# Tuning an antibody against orotate phosphoribosyltransferase

The target is orotate phosphoribosyltransferase from Flavobacteriales: MNLSRTTDVIKFKASTVYNYLNNPINYESILADEISEFSMIDAKSFAIKIGSLPKISLEHKSNALERSTSLKSKNEKLSFVFNFIVSEIDESSCNIEINFKGEFSSMMQMMIKPPMNKFLDAISKKVISIDFSK

The starting antibody Fv, with each chain numbered sequentially: VH: QVQLVQSGAEVKKPGASVKVSCKASGYTFTKYVINWVRQAPGQGLEWIGWIFPHSGDTKYNEKFKGRVTMTRDTSISTAYMELSRLRSDDTAVYYCATLVHLDTFFMDYWGQGTLVTVSS VL: DIQMTQSPSSLSASVGDRVTITCKASQNIKIALAWFQQKPGKAPKALIYSADILQSGVPSRFSGSGSGTDFTLTISSLQPEDFATYYCQQNYGDPITFGQGTKLEIK

Here is the predicted structure of the unmutated complex.
Amino acid sequence: MNLSRTTDVIKFKASTVYNYLNNPINYESILADEISEFSMIDAKSFAIKIGSLPKISLEHKSNALERSTSLKSKNEKLSFVFNFIVSEIDESSCNIEINFKGEFSSMMQMMIKPPMNKFLDAISKKVISIDFSK
Amino acid sequence: QVQLVQSGAEVKKPGASVKVSCKASGYTFTKYVINWVRQAPGQGLEWIGWIFPHSGDTKYNEKFKGRVTMTRDTSISTAYMELSRLRSDDTAVYYCATLVHLDTFFMDYWGQGTLVTVSS
Amino acid sequence: DIQMTQSPSSLSASVGDRVTITCKASQNIKIALAWFQQKPGKAPKALIYSADILQSGVPSRFSGSGSGTDFTLTISSLQPEDFATYYCQQNYGDPITFGQGTKLEIK
Repeated sequence: MNLSRTTDVIKFKASTVYNYLNNPINYESILADEISEFSMIDAKSFAIKIGSLPKISLEHKSNALERSTSLKSKNEKLSFVFNFIVSEIDESSCNIEINFKGEFSSMMQMMIKPPMNKFLDAISKKVISIDFSK
Repeated sequence: QVQLVQSGAEVKKPGASVKVSCKASGYTFTKYVINWVRQAPGQGLEWIGWIFPHSGDTKYNEKFKGRVTMTRDTSISTAYMELSRLRSDDTAVYYCATLVHLDTFFMDYWGQGTLVTVSS
Repeated sequence: DIQMTQSPSSLSASVGDRVTITCKASQNIKIALAWFQQKPGKAPKALIYSADILQSGVPSRFSGSGSGTDFTLTISSLQPEDFATYYCQQNYGDPITFGQGTKLEIK
């Protein structure tokens, strides 16, 4: 299962946005309205609760060359990854491509897809309003 | 408490159709699939298909494709399974089953079963 | 289709015995396997999901193990209420499939 969103224009430098996404704790702000729980597990990992989905532990990784970060599920029973890819538009603006990839049965995909689509829509809209300079 | 309540037993002749209902309560009906499973007398469990009440999308076991139709009415939280062109080997108990925890994806909650007897 | 083969098809045992039932998948299903118990005239009851996780309210004498293609249900000390038919089920691929069942009878 592959789902994708591209944000509208973000009026911050691509490097500034990437540096914000490269800090795992900042995902609390990015996800704030869509989760009921957020807690750091360690320096690179945190746990979240999204609606009716099971509690999810995520491991953060980054690729500075591609200006991308990923949040990979640590749950062996529910294997997926989020990717955040920052694309420069000009020297003072960018957008973010948000990708969700997971290997699920057809029954699991059917039940996961609607809440995940709603989640991705909400995040792609939320991220435009973030003050990335903080 | 999650509950699935099915319609009563039915006796049908070969060539007829049967429509079994499954009324759900105790959870958000539209968020989880309803599976249909049958068991012939003295036999094992056989998966017929599932319906996703949010969209109405279905997946059928190829064995039943062309004879089975699954529908739902979200206003009364009820799923339906219709099996047409009945034969004597369709005599079975028909179950609906669902789950309400996405981390399990197994049929945690079952209806009481509906006996369908097909006899000449 | 993913075929699920249970062994044995039937088993006679006494109260207090340790019982094992096996389930083999025709392809790798990782841990996407559940065990069900069914008594005559009743709907199946979930015992184990994700190969080794005990369902809420199920006695600790039941345990599951395995991954990939080979799975085992164990009853450590058989009780009178455990005489039933047991089914494994995979939900890794379409269609969902069950094992043929194992009937556990009193000796």

Nothing here is measured; every structure and every effect on binding is a computed prediction.

## The heavy chain and the target helix

Step 1. Would heavy N35M with heavy F52L be a gain or a loss for binding?

Prediction: A large loss, so the starting design remains the current lead. Heavy N35 in CDR-H1 only grazes target M107, while heavy F52 in CDR-H2 lies against target M110, M111 and P114. The mutant cannot be placed reliably. Leucine may cover this nonpolar patch less well than a flat ring, but either mutation could be responsible.

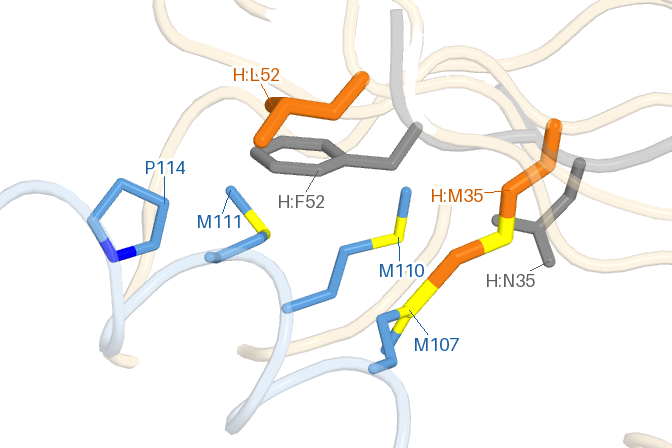
Heavy F52L and N35M beside target M107, M110, M111 and P114, with old side chains gray, new ones orange and target residues blue. Here and below, any dashes link polar atoms that lie close in one sampled model; a bond that most other predictions lack is treated as absent in the text.

Step 2. Do heavy V33L and N35G raise, lower or preserve binding?

Prediction: They lower it sharply. Heavy V33 nestles against target M107 and M111, and the mutant has no dependable pose. Leucine might crowd those methionines, while glycine at heavy 35 might loosen the loop's support.

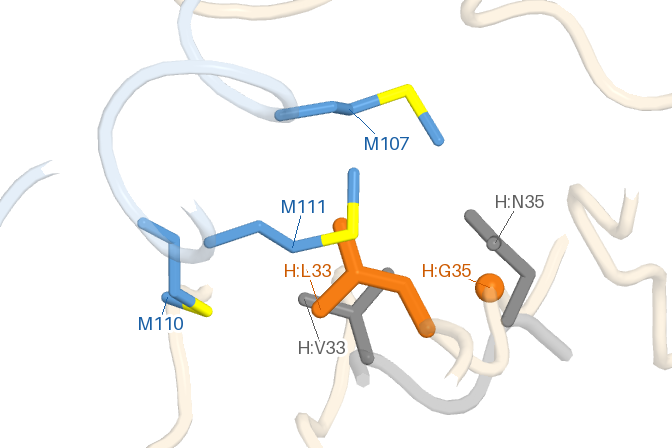
Heavy V33L and N35G beside target M107, M110 and M111.

Step 3. Is the antibody a worse binder than the current lead after heavy V33G and light N91M?

Prediction: Yes, far worse. Glycine removes the side chain that meets target M107 and M111. Light N91 in CDR-L3 only brushes target S105 and M107. Lost hydrophobic packing is plausible, though there is no trustworthy complex to check.

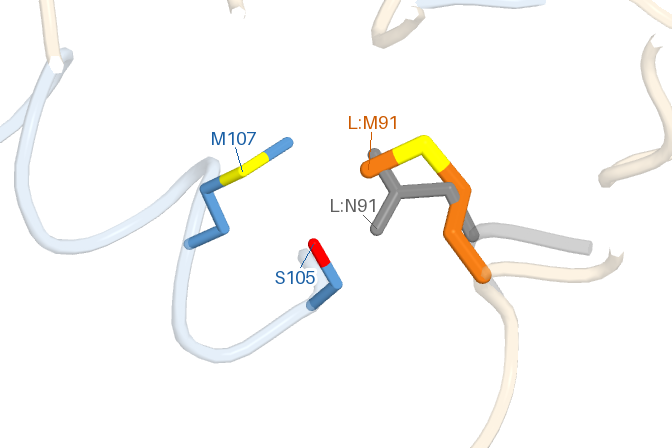
Light N91M, laid onto the earlier design's pose, near target S105 and M107.

## The light chain around target K77 and S106

Step 4. Would heavy K31D with light S50L be a gain or a loss?

Prediction: Neither one, and the lead stays. Heavy 31 skims target S52 and M111 with either charge. Light 50 in CDR-L2 keeps its contact with target K77 and adds a backbone hydrogen bond. Elsewhere, heavy D103 gains a hydrogen bond to target N75 and heavy-chain packing shifts, with no evident net benefit.

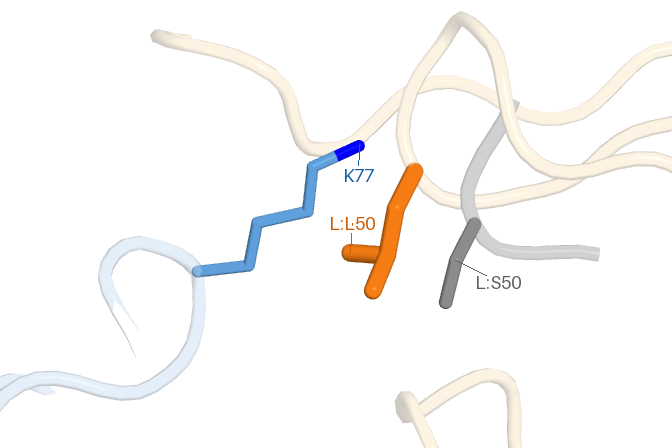
Light S50L beside target K77.

Step 5. Do heavy F52L and light I53E raise, lower or preserve binding?

Prediction: They lower it greatly. Light I53 rests on target K77, so glutamate looks chemically reasonable, yet no convincing pose emerges. Both variants carrying heavy F52L fare badly, which suggests that the ring matters, although it is never changed alone.

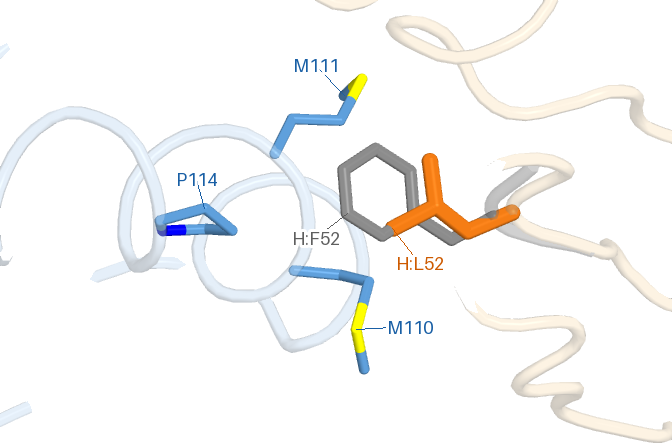
Heavy F52L beside target M110, M111 and P114.

Step 6. Is binding worse after light I53M and D94Y?

Prediction: Yes, much worse. Methionine keeps the position facing target K77 nonpolar, while tyrosine replaces a small, charged hydrogen-bond partner of target S106 with a bulky ring. Disrupting that bond may be costly, but the mutant's placement is uncertain.

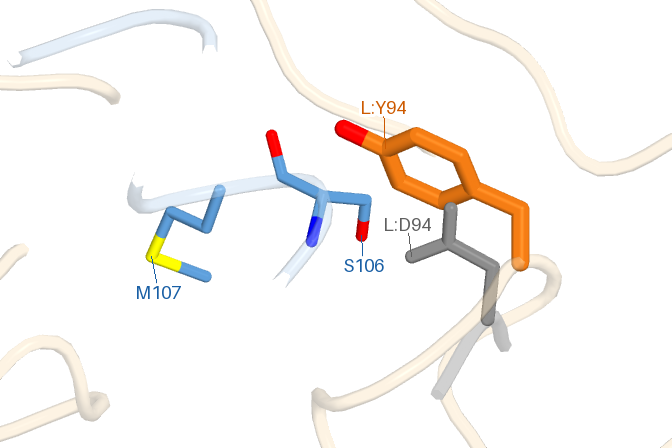
Light D94Y near target S106 and M107.

Step 7. Would light I31Y with light P95S be a gain or a loss?

Prediction: A gain, and this becomes the current lead. In CDR-L1, light I31 leans on target K77. Tyrosine keeps that contact and also reaches target E76, resting against it and forming a hydrogen bond. Light S50 trades its packing against target K77 for a backbone hydrogen bond.

A ring with a polar tip seems suited to this charged loop. Light 95 has no lasting target contact before or after, though removing proline could help indirectly.

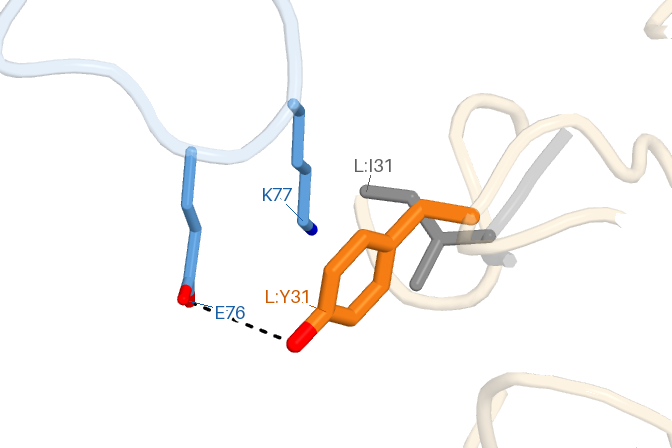
Light I31Y beside target E76 and K77.

Step 8. Do light Y31N and D94R raise, lower or preserve binding?

Prediction: They lower it steeply. With no reliable pose, the reasons are inferred: asparagine may be too short to span target E76 and K77, and arginine brings length and reversed charge to target S106. Both replacements of light D94 accompany large losses.

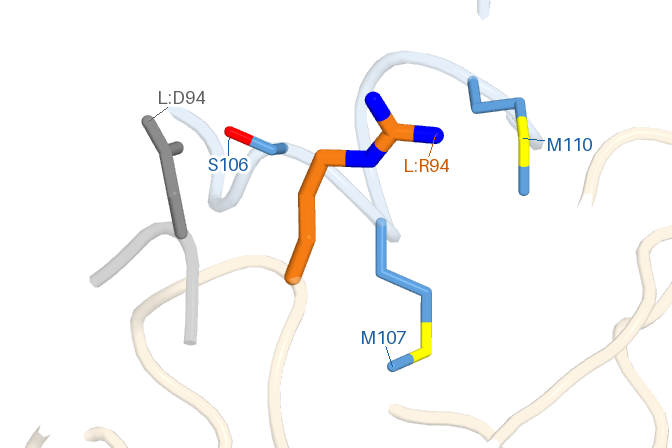
Light D94R near target S106, M107 and M110.

## Heavy CDR-H3 and CDR-H1

Step 9. Do heavy F105Y and light S50D make a worse binder than the current lead?

Prediction: Yes, it binds worse. Heavy F105 sits among target M108, M111 and I112, whereas tyrosine makes no persistent target contact. Its hydroxyl may be unwelcome on so greasy a surface. Light D50 retains the backbone hydrogen bond to target K77 and adds packing there, while heavy W50 loses touch with target S106.

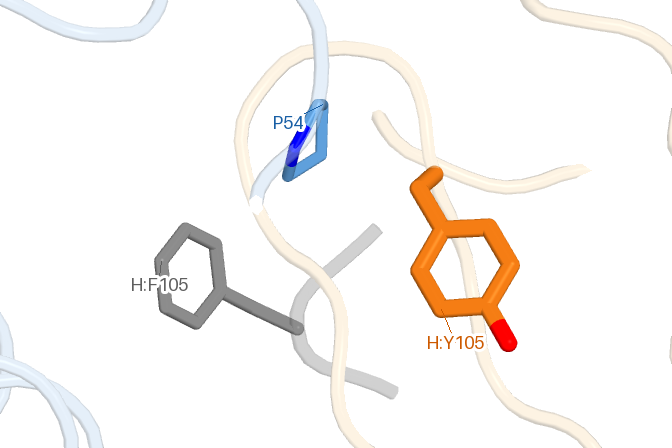
Heavy F105Y near target P54, with the old binder laid onto the new pose.

Step 10. Would heavy Y32W with heavy V33G be a gain or a loss?

Prediction: A large loss. Both original residues press against target M111, and the valine also meets target M107. The mutant finds no credible pose. Tryptophan may be too bulky, and glycine may leave a gap. Enlarging and shrinking heavy V33 both fare badly, though always alongside another mutation.

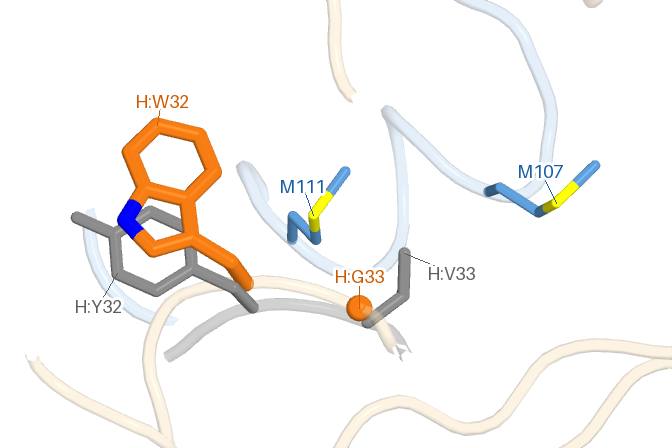
Heavy V33G and Y32W beside target M107 and M111.

Step 11. Do heavy H101T and D103E raise, lower or preserve binding?

Prediction: They raise it, and both join the current lead. Heavy 101 has no stable target contact in either form, and heavy 103 lies against target P54 as either acid. The contacts do not explain this gain.

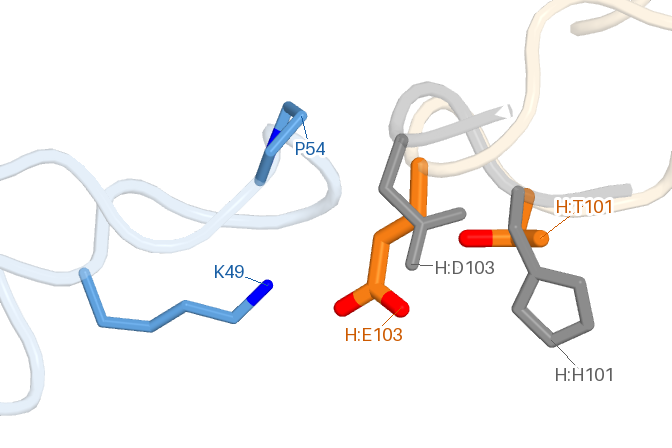
Heavy D103E and H101T near target K49 and P54.

## Charged positions around the interface

Step 12. Is binding worse after heavy K31D and light I53D?

Prediction: No, it is better, and both mutations carry forward. Light I53 only grazes target K77 in the lead, whereas aspartate forms a salt bridge with it. Heavy 31 still just skims target M111. Since heavy K31D also appears in the neutral step 4, the salt bridge is the likelier explanation, though it is not tested alone.

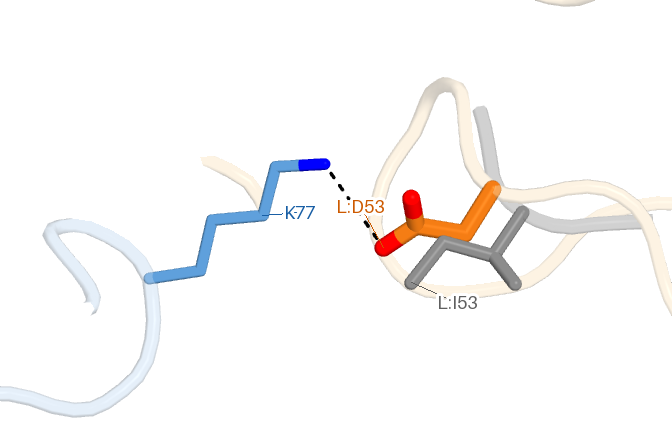
Light I53D beside target K77.

Step 13. Would heavy D57N with light N91L be a gain or a loss?

Prediction: A loss. Heavy 57 still rests on target M110, and light 91 still brushes target S105 and M107. Elsewhere, heavy F105 trades target I112 for P54, while heavy H54 gains packing on target P114 and light D94 on target S106. These mixed shifts give no clear cause.

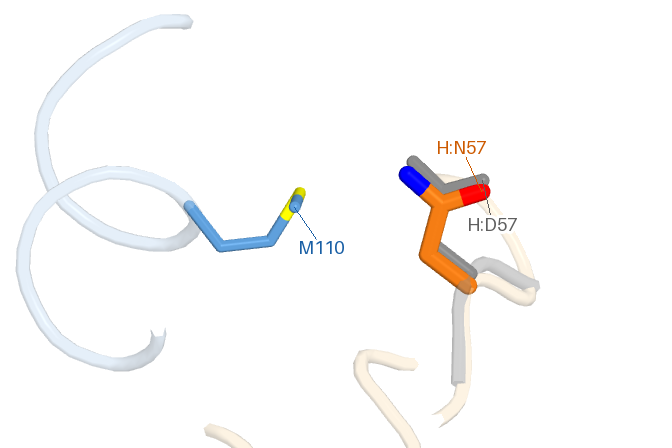
Heavy D57N beside target M110.

Step 14. Do heavy D108E and light Q55L raise, lower or preserve binding?

Prediction: They roughly preserve it, and the lead is unchanged. Neither position engages the target consistently, before or after. Heavy E103 slips off target P54 at little apparent cost.

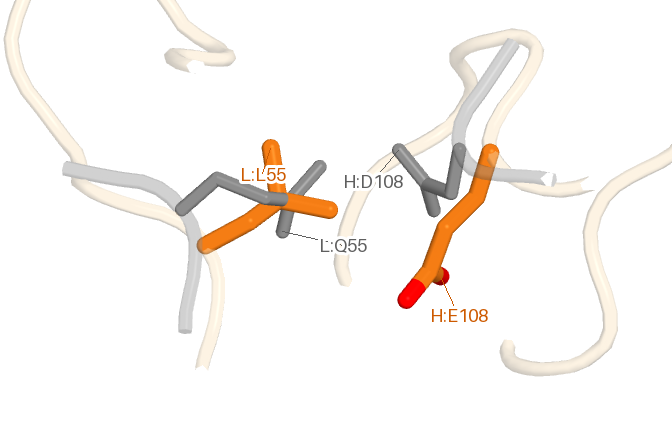
Heavy D108E and light Q55L, with no target residue close enough to draw.

Step 15. Is the antibody a worse binder after heavy D57L and L99A?

Prediction: Yes, it binds worse. Leucine at heavy 57 still meets target M110, but alanine at heavy 99 no longer reaches target M111. Light D94 also loses its hydrogen bond to the backbone of target S106, although light N91 gains contact with target M107. Either loss could matter, as could the charge at heavy 57, which step 13 also removes.

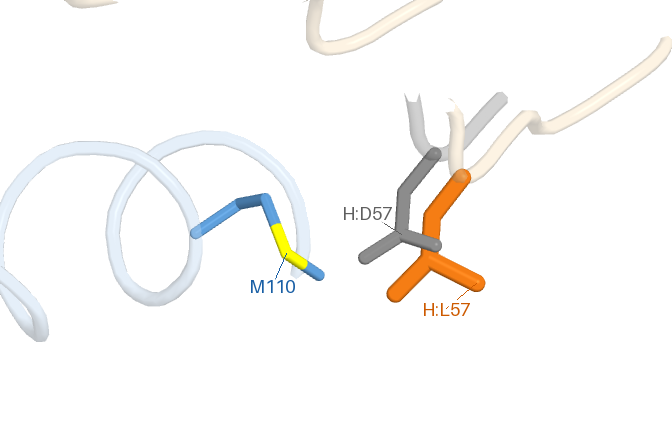
Heavy D57L beside target M110.

## The whole interface

The best design comes from step 12 and is predicted to bind far better than the start. It carries heavy K31D, H101T and D103E, with light I31Y, I53D and P95S.

Its sequence: VH: QVQLVQSGAEVKKPGASVKVSCKASGYTFTDYVINWVRQAPGQGLEWIGWIFPHSGDTKYNEKFKGRVTMTRDTSISTAYMELSRLRSDDTAVYYCATLVTLETFFMDYWGQGTLVTVSS VL: DIQMTQSPSSLSASVGDRVTITCKASQNIKYALAWFQQKPGKAPKALIYSADDLQSGVPSRFSGSGSGTDFTLTISSLQPEDFATYYCQQNYGDSITFGQGTKLEIK

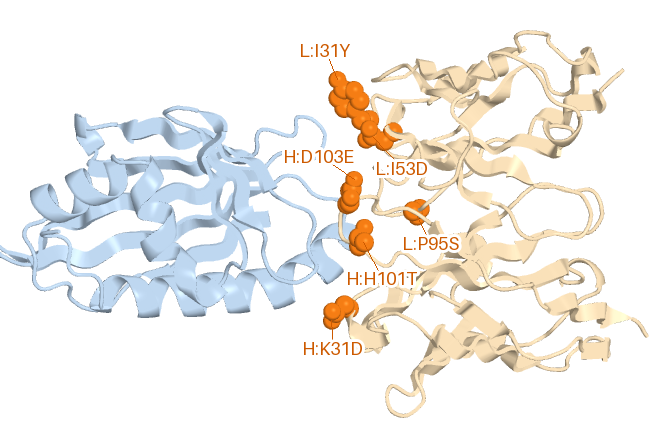
The final complex, with the target pale blue, the binder pale orange and side chains that differ from the start as orange spheres.

The predictions favor a close hydrophobic fit over the target's methionine-rich helix, from M107 to P114. Aromatic heavy Y32, W50, F52 and F105 supply it, together with aliphatic heavy V33, L99 and L102. Aspartate appears preferable at heavy 57, beside target M110, and at light 94, which hydrogen bonds to target S106.

At the target's charged loops, the predictions favor complementary partners. Light Y31 covers target E76 and K77, although its hydrogen bond is absent from the final model. Light D52 and D53 form salt bridges with target K77, light S50 adds a backbone hydrogen bond there, and light K30 pairs with target E103.

Because the mutations come in pairs, the cautions are inferences: avoid resizing heavy V33, replacing heavy N35, removing the ring of heavy F52, shortening heavy L99, adding a hydroxyl to heavy F105, or putting a bulky residue in place of light D94.